Biochemist: The target is a helix-turn-helix domain-containing protein from Lactococcus.

Target sequence: MKKETAQIRLKRIMEERGLRQVDILRMSEPWQKKLDIKISKNTLSQYINGISSPDNYKATLLAKTLGVSEAWILGYNVPRHDNDDSTQPIIESPIIEETVETMKELDEYRQQVVLNTAHEQRDEQEAERKANEPIPLHLDDEAIYGHIDRAAAWQGEELTEEDRDAIMIALKKHLEEKAKEESNKGK

Starting minibinder: SFTEEEIRRMVEEALEEFPDEDVEDLLVILAVRYIKRLRRRGGRDRIISLEEFLEMAEEIIERLRR

The predicted pose of the binder on its target:
Amino acid sequence: MKKETAQIRLKRIMEERGLRQVDILRMSEPWQKKLDIKISKNTLSQYINGISSPDNYKATLLAKTLGVSEAWILGYNVPRHDNDDSTQPIIESPIIEETVETMKELDEYRQQVVLNTAHEQRDEQEAERKANEPIPLHLDDEAIYGHIDRAAAWQGEELTEEDRDAIMIALKKHLEEKAKEESNKGK
Amino acid sequence: SFTEEEIRRMVEEALEEFPDEDVEDLLVILAVRYIKRLRRRGGRDRIISLEEFLEMAEEIIERLRR
Repeated sequence: MKKETAQIRLKRIMEERGLRQVDILRMSEPWQKKLDIKISKNTLSQYINGISSPDNYKATLLAKTLGVSEAWILGYNVPRHDNDDSTQPIIESPIIEETVETMKELDEYRQQVVLNTAHEQRDEQEAERKANEPIPLHLDDEAIYGHIDRAAAWQGEELTEEDRDAIMIALKKHLEEKAKEESNKGK
Repeated sequence: SFTEEEIRRMVEEALEEFPDEDVEDLLVILAVRYIKRLRRRGGRDRIISLEEFLEMAEEIIERLRR
């Protein structure tokens, strides 16, 4: 349940931190690139003046820009989460604690190597997680075969492996071409 | 062997039987029907490939659902 409006929350942050609208817009630029979410000067002005409210995408952008939670910036009665070290004590991992203490002993060059390695591990982990996400039908051969088998069963048909494979090849190619066309039109 | 009108009839029948299926599932159903009809004929001449059939079928589906 919302307690306040996004306008009120934005104005409170601006007053507390001495931020102008142009400062928020400037601070958001790296996040706009990273999140692929844009905000114009006029749109931000509308939020600040209460003419419109952020949607979920704009709320994500503003939350990251200002260091607060998305639900809080939208006006919900939840923790603000504006502390830069977080109000979330990180005590759940002894490995993290030991890593931090060890890095304090390293020179800046070696600290950078550890940071680069951490980035690589994060990127690898993200790639693995995305591999486990649902895939659009045209990119998942096993799903396409499943649809073929189900459609045949619905019609009381039994397919040879040759027919099954022929349908798979044709269908996959068609869906890939349509996905490519839709992507080009959307650009 | 198949004309555009025959394909249109196949599409209309599928839409009537499965009005709530999305386009991808309809195309799978139609592909199964088409390949079985090709096998029944035993001949291959016209060369509406399965791929070409799917493209025409999808265009017809989009027209009919407009």

Structural biologist: All structures and outcomes here are computed predictions, not measurements.

Biochemist: Verdict on the first step, Ile29→Val with Arg33→Lys in the binder's second helix?

Structural biologist: Neutral, by prediction, so the parent sequence stays. Val29 keeps a backbone hydrogen bond to target Gln155 but no longer rests against target Trp154. Lys33 loses arginine's hydrogen bond to Gln155. New contacts from binder Val32 and Arg39 may compensate.

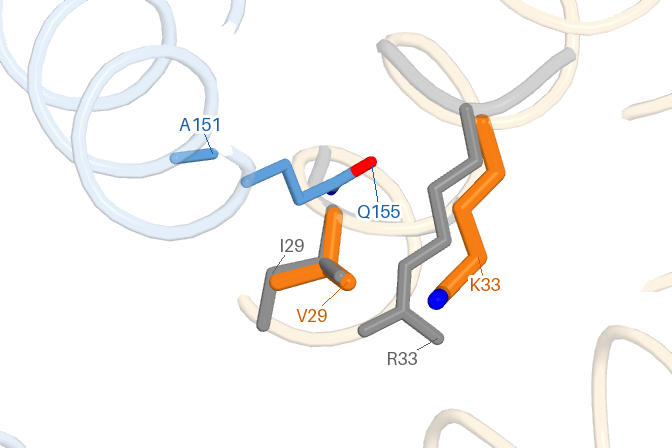
Ile29→Val and Arg33→Lys by target Ala151 and Gln155, the old binder overlaid on the new pose, with old side chains gray, new ones orange and target residues blue. Dashes in these pictures mark polar contacts in a single prediction; a bond that most other predictions lack is treated as absent in the text.

Biochemist: Does Arg39→Lys with Glu58→Asn loosen the binder's hold?

Structural biologist: No, the predicted hold is about the same, and neither is kept. Lys39 preserves the salt bridge to target Asp163. In the third helix, Asn58 still hydrogen-bonds to target His174, though it loses contact with target Lys178.

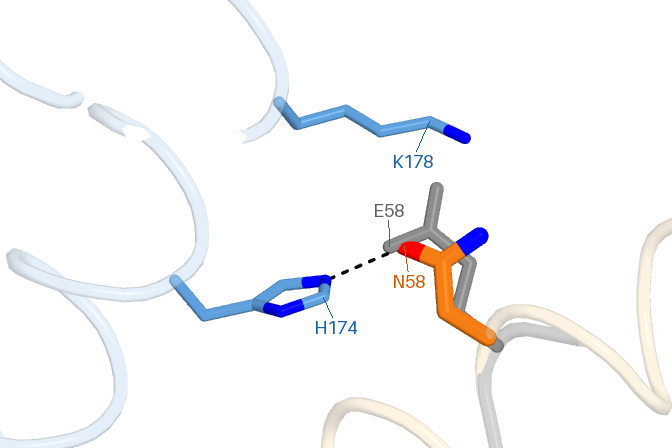
Glu58→Asn with target His174 and Lys178.

Biochemist: Is Ala31→Gly with Leu54→Phe predicted to strengthen or weaken binding?

Structural biologist: Neither, so the parent sequence stands. Without alanine's methyl group, Gly31 only grazes target Ile167. Phe54 meets the same target residues as leucine, Ala170, Leu171 and His174, so this largely nonpolar patch apparently has room for a ring.

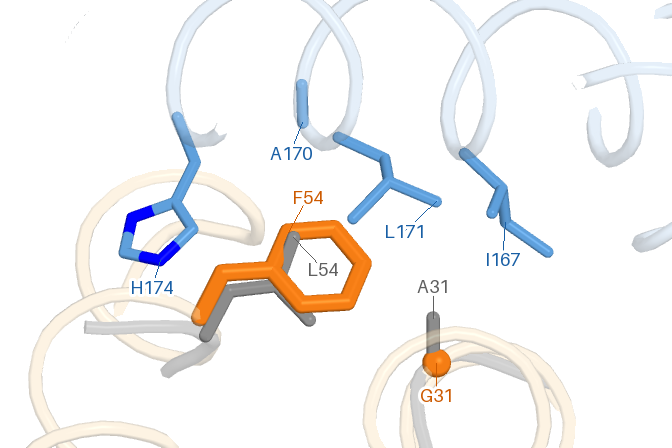
Leu54→Phe and Ala31→Gly with target Ile167, Ala170, Leu171 and His174.

Biochemist: Verdict on Glu58→Asp alone?

Structural biologist: Beneficial in the prediction, and it enters the parent sequence. Like glutamate, Asp58 hydrogen-bonds to target His174 and touches Lys178, but it also forms a salt bridge with that lysine. The shorter side chain may place its charge better, although binder Leu54 loses contact with His174.

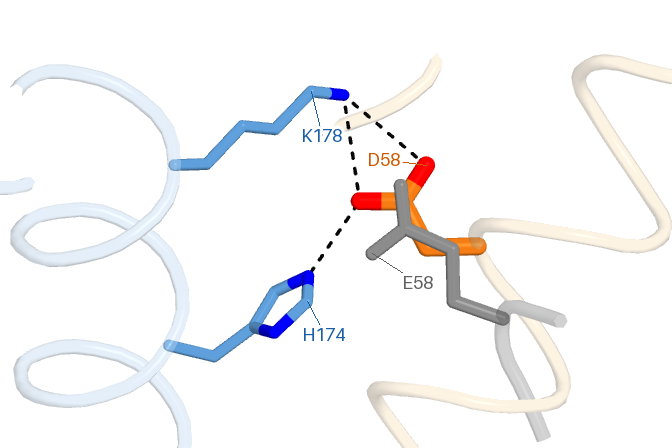
Glu58→Asp with target His174 and Lys178.

Biochemist: Does Ile29→Glu with Arg39→Met reduce the hold?

Structural biologist: Yes, the predicted hold is greatly reduced, and both are dropped. Glu29 hydrogen-bonds to target Gln155 but gives up isoleucine's packing on Trp154, while uncharged Met39 cannot pair with target Asp163. Binder Arg33 also loses its hydrogen bond to Gln155. Valine at 29 lost the Trp154 contact without such a penalty, so the new charge at 29 or the missing one at 39 is a likelier cause. This step cannot separate them.

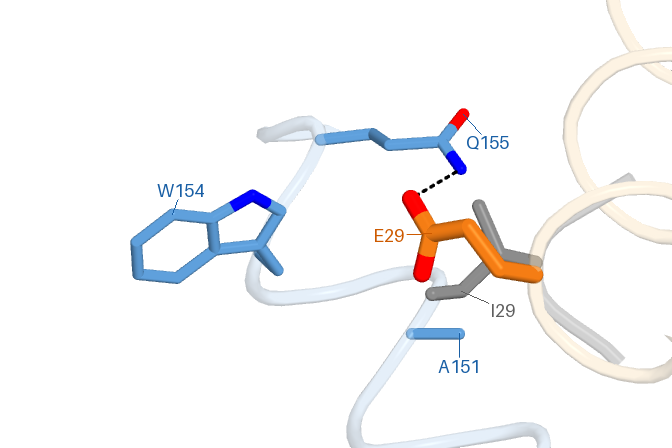
Ile29→Glu with target Ala151, Trp154 and Gln155.

Biochemist: Is Glu21→Met, in the loop before the second helix, expected to strengthen or weaken binding?

Structural biologist: Neither; predicted binding stays level, and it is not adopted. Glu21 only brushes target Trp154. Met21 meets a different part of the target, lying against Asn49 with a backbone hydrogen bond to Ser45, while binder Glu24 loses contact with target Leu137.

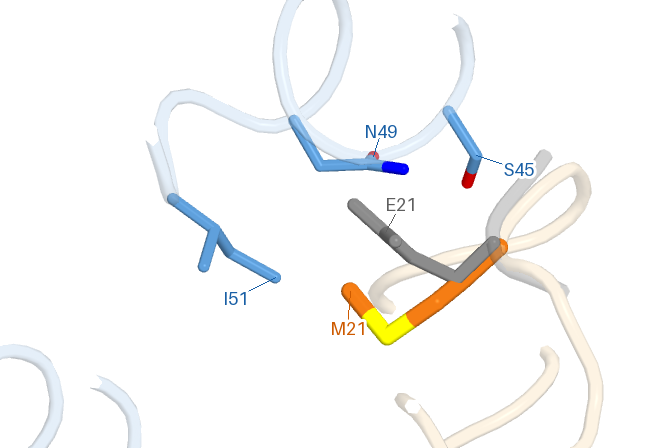
Glu21→Met by target Ser45, Asn49 and Ile51, with the old binder overlaid on the new pose.

Biochemist: Verdict on Val28→Ala, in the second helix?

Structural biologist: Predicted to be beneficial, so it joins Asp58 in the parent sequence. Valine lies against target His147, Ile148 and Leu171, whereas alanine keeps only His147. Nearby, though, binder Glu21 gains contact with target Trp154, Glu24 with His147, and Asp25 forms a salt bridge with Arg150. I infer that the smaller residue, which also suits a helix better, lets its neighbors settle against the target.

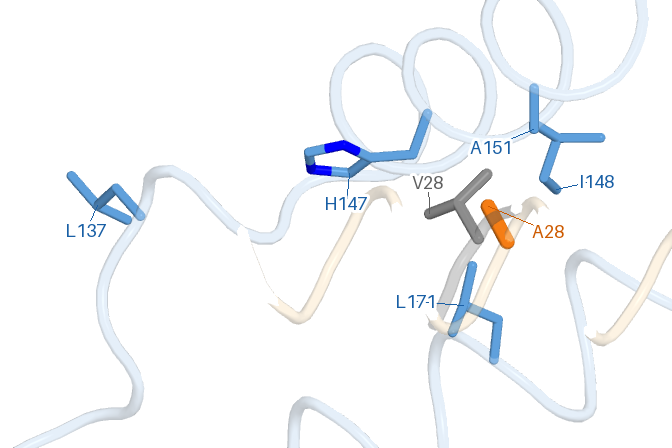
Val28→Ala with target Leu137, His147, Ile148, Ala151 and Leu171.

Biochemist: Does Phe18→Tyr, in the same loop as position 21, loosen the hold?

Structural biologist: No, the modelled hold is essentially unaffected, and Phe18 stays. Both rings sit against target Trp154. Tyrosine adds a hydrogen bond to target Gln155, but binder Ile29 loses its own to that residue, perhaps making an even trade.

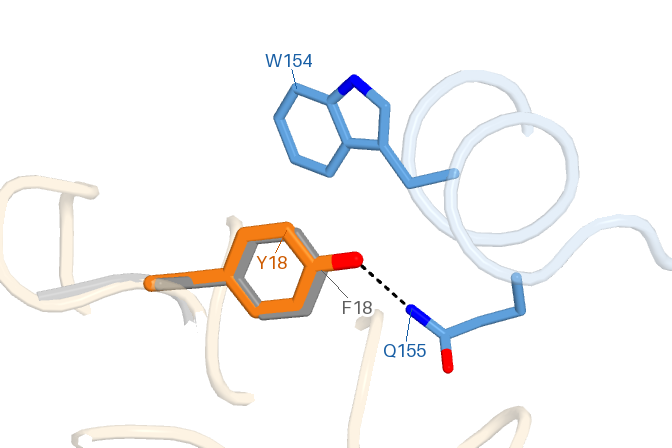
Phe18→Tyr by target Trp154 and Gln155, with the old binder overlaid on the new pose.

Biochemist: Is Glu21→Phe with Leu50→Trp predicted to strengthen or weaken binding?

Structural biologist: Neither, and the parent sequence is unchanged. Phe21 touches target Trp154 as glutamate does. In the third helix, Trp50 covers target Ile167 and Ala170 just as leucine does. The added bulk brings neither position a new partner.

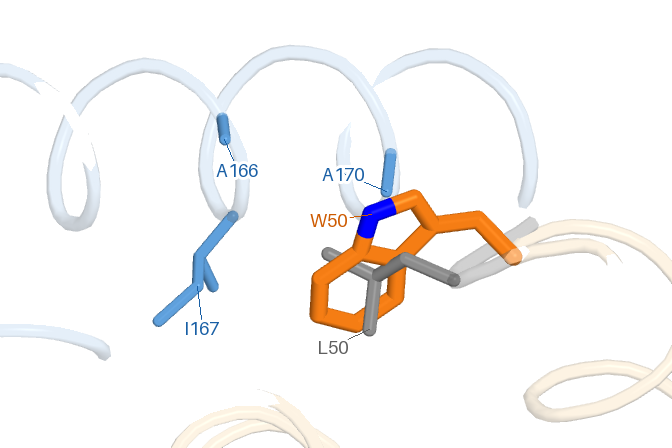
Leu50→Trp with target Ala166, Ile167 and Ala170.

Biochemist: Verdict on Glu21→Lys with Ala31→Gly?

Structural biologist: Computed as neutral, so neither carries forward. Lys21 keeps the contact with target Trp154 despite the reversed charge. Gly31 again nearly loses target Ile167, while binder Ala28 picks up target Ile148.

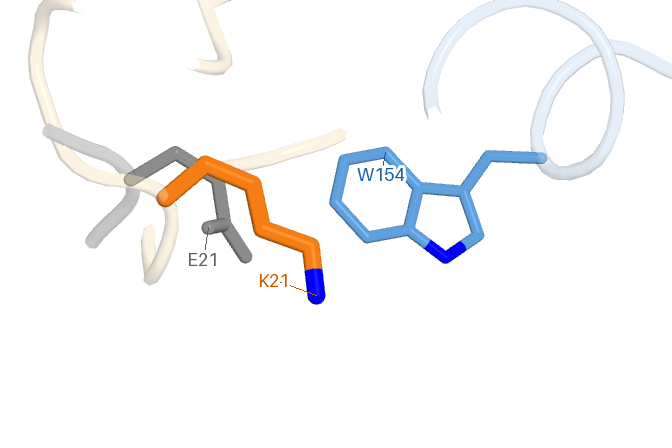
Glu21→Lys with target Trp154.

Biochemist: Does Arg46→Lys reduce the hold?

Structural biologist: No, the predicted hold is much the same, and Arg46 stays. Position 46 lies in the loop before the third helix, where neither side chain makes lasting contact with the target.

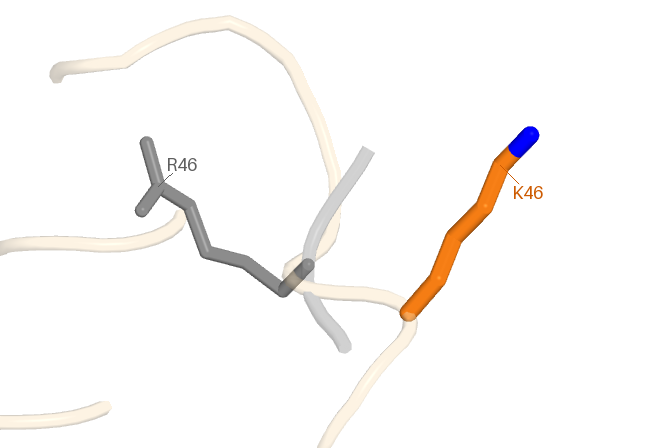
Arg46→Lys, with no target residue close enough to draw.

Biochemist: Is Glu21→Asp with Asp58→Val expected to strengthen or weaken binding?

Structural biologist: It is predicted to weaken it, so both are discarded. The shorter Asp21 hardly reaches target Trp154. Val58 still touches target His174 but can form neither the hydrogen bond to it nor the salt bridge to Lys178, and binder Glu62 loses its bridge to that lysine too. Since position 21 has been permissive, I suspect the valine, though it is not tested alone.

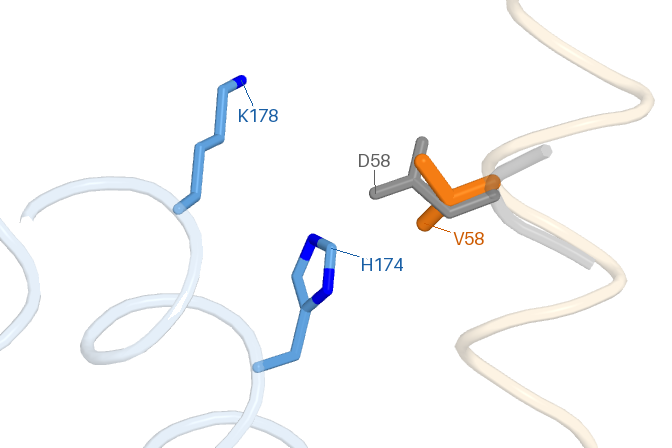
Asp58→Val with target His174 and Lys178.

Biochemist: Verdict on Glu21→Ala with Arg39→Lys?

Structural biologist: Neutral by prediction, leaving the parent sequence as it is. Ala21 has no stable target contact, which suggests that touching Trp154 from here is dispensable. Lys39 again keeps the salt bridge to target Asp163, and binder Lys36 gains one to target Glu157.

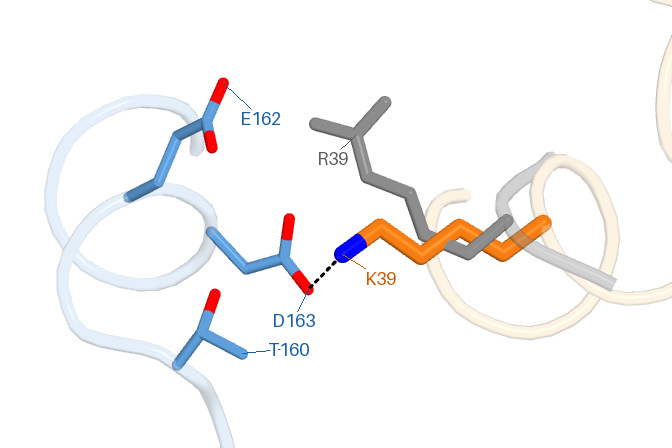
Arg39→Lys with target Thr160, Glu162 and Asp163.

Biochemist: Does Phe18→Tyr with Glu62→Arg loosen the hold?

Structural biologist: No, the computed hold changes little, and neither is retained. Tyr18 stays against target Trp154 and adds a hydrogen bond to its backbone. In the third helix, Arg62 replaces a salt bridge to target Lys178 with a like charge close by, and binder Asp58 loses its bridge as well. The tyrosine's bond and a new bridge from binder Lys36 to target Glu157 may compensate, or pairing with Lys178 may be only part of what Asp58 offers.

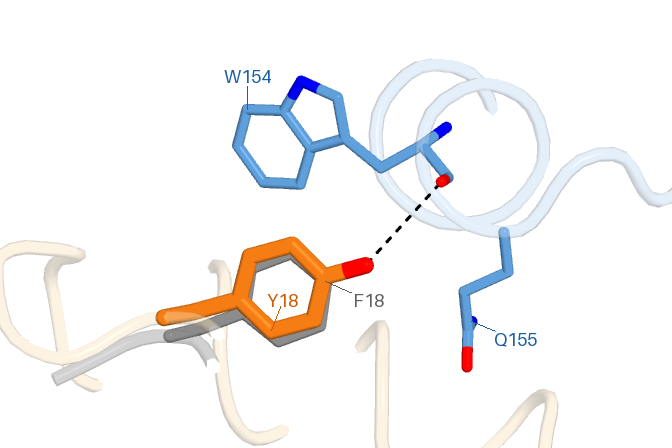
Phe18→Tyr with target Trp154 and Gln155.

Biochemist: Is Glu21→Lys with Glu51→Tyr predicted to strengthen or weaken binding?

Structural biologist: Predicted to strengthen it, and both enter the parent sequence. Lys21 keeps the contact with target Trp154. In the third helix, Glu51 touches target Ala170 and forms a salt bridge with Lys173, whereas Tyr51 lies against Lys173 and His174. A broad ring may suit the lysine's hydrocarbon stem and the histidine better than a charge does. Lys21 was part of a neutral pair earlier, which points toward the tyrosine without isolating it.

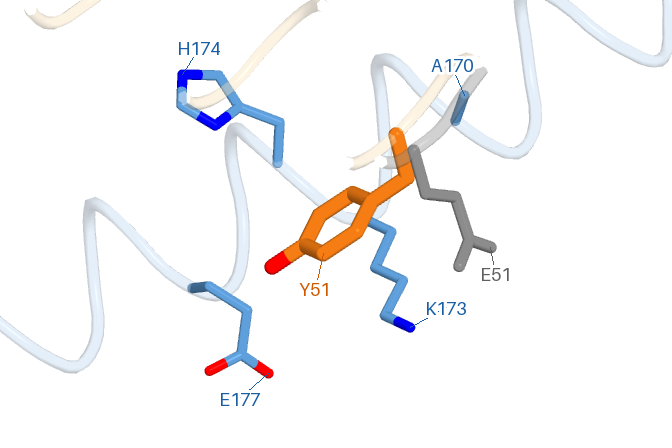
Glu51→Tyr with target Ala170, Lys173, His174 and Glu177.

Biochemist: Which design comes out best overall?

Structural biologist: The one carrying Glu21→Lys, Val28→Ala, Glu51→Tyr and Glu58→Asp. Its predicted binding is far better than the starting design's, and its interface is modelled with confidence.

Final sequence: SFTEEEIRRMVEEALEEFPDKDVEDLLAILAVRYIKRLRRRGGRDRIISLYEFLEMADEIIERLRR

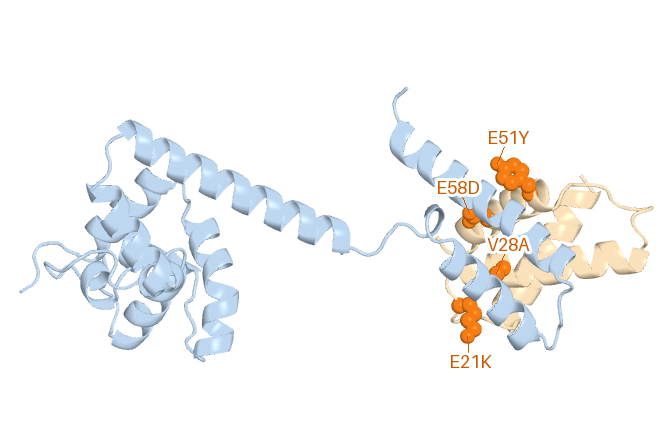
The final complex, target pale blue and binder pale orange, with side chains that differ from the start as orange spheres.

Biochemist: What does this target want from a binder?

Structural biologist: The predictions favor a nonpolar center with polar partners around it. Binder Leu27, Ala31, Ile35, Leu50 and Leu54 cover the target's Ile167, Ala170 and Leu171, while Phe18, Ile29 and Val32 meet the stretch from Ala151 to Leu159. Around them, binder Asp25 pairs with target His147 and Arg150, Arg33 with Gln155, and arginine or lysine at 39 with Asp163.

They also favor small alanine at 28 against target His147, a short acid at 58 by His174 and Lys178, and probably tyrosine at 51 against Lys173 and His174. Binder positions 21 and 46 look tolerant, and larger rings at 50 and 54 bring no evident gain. The changes to avoid are an acid at 29 with an uncharged residue at 39, and probably a nonpolar residue at 58, bearing in mind that both warnings come from paired substitutions.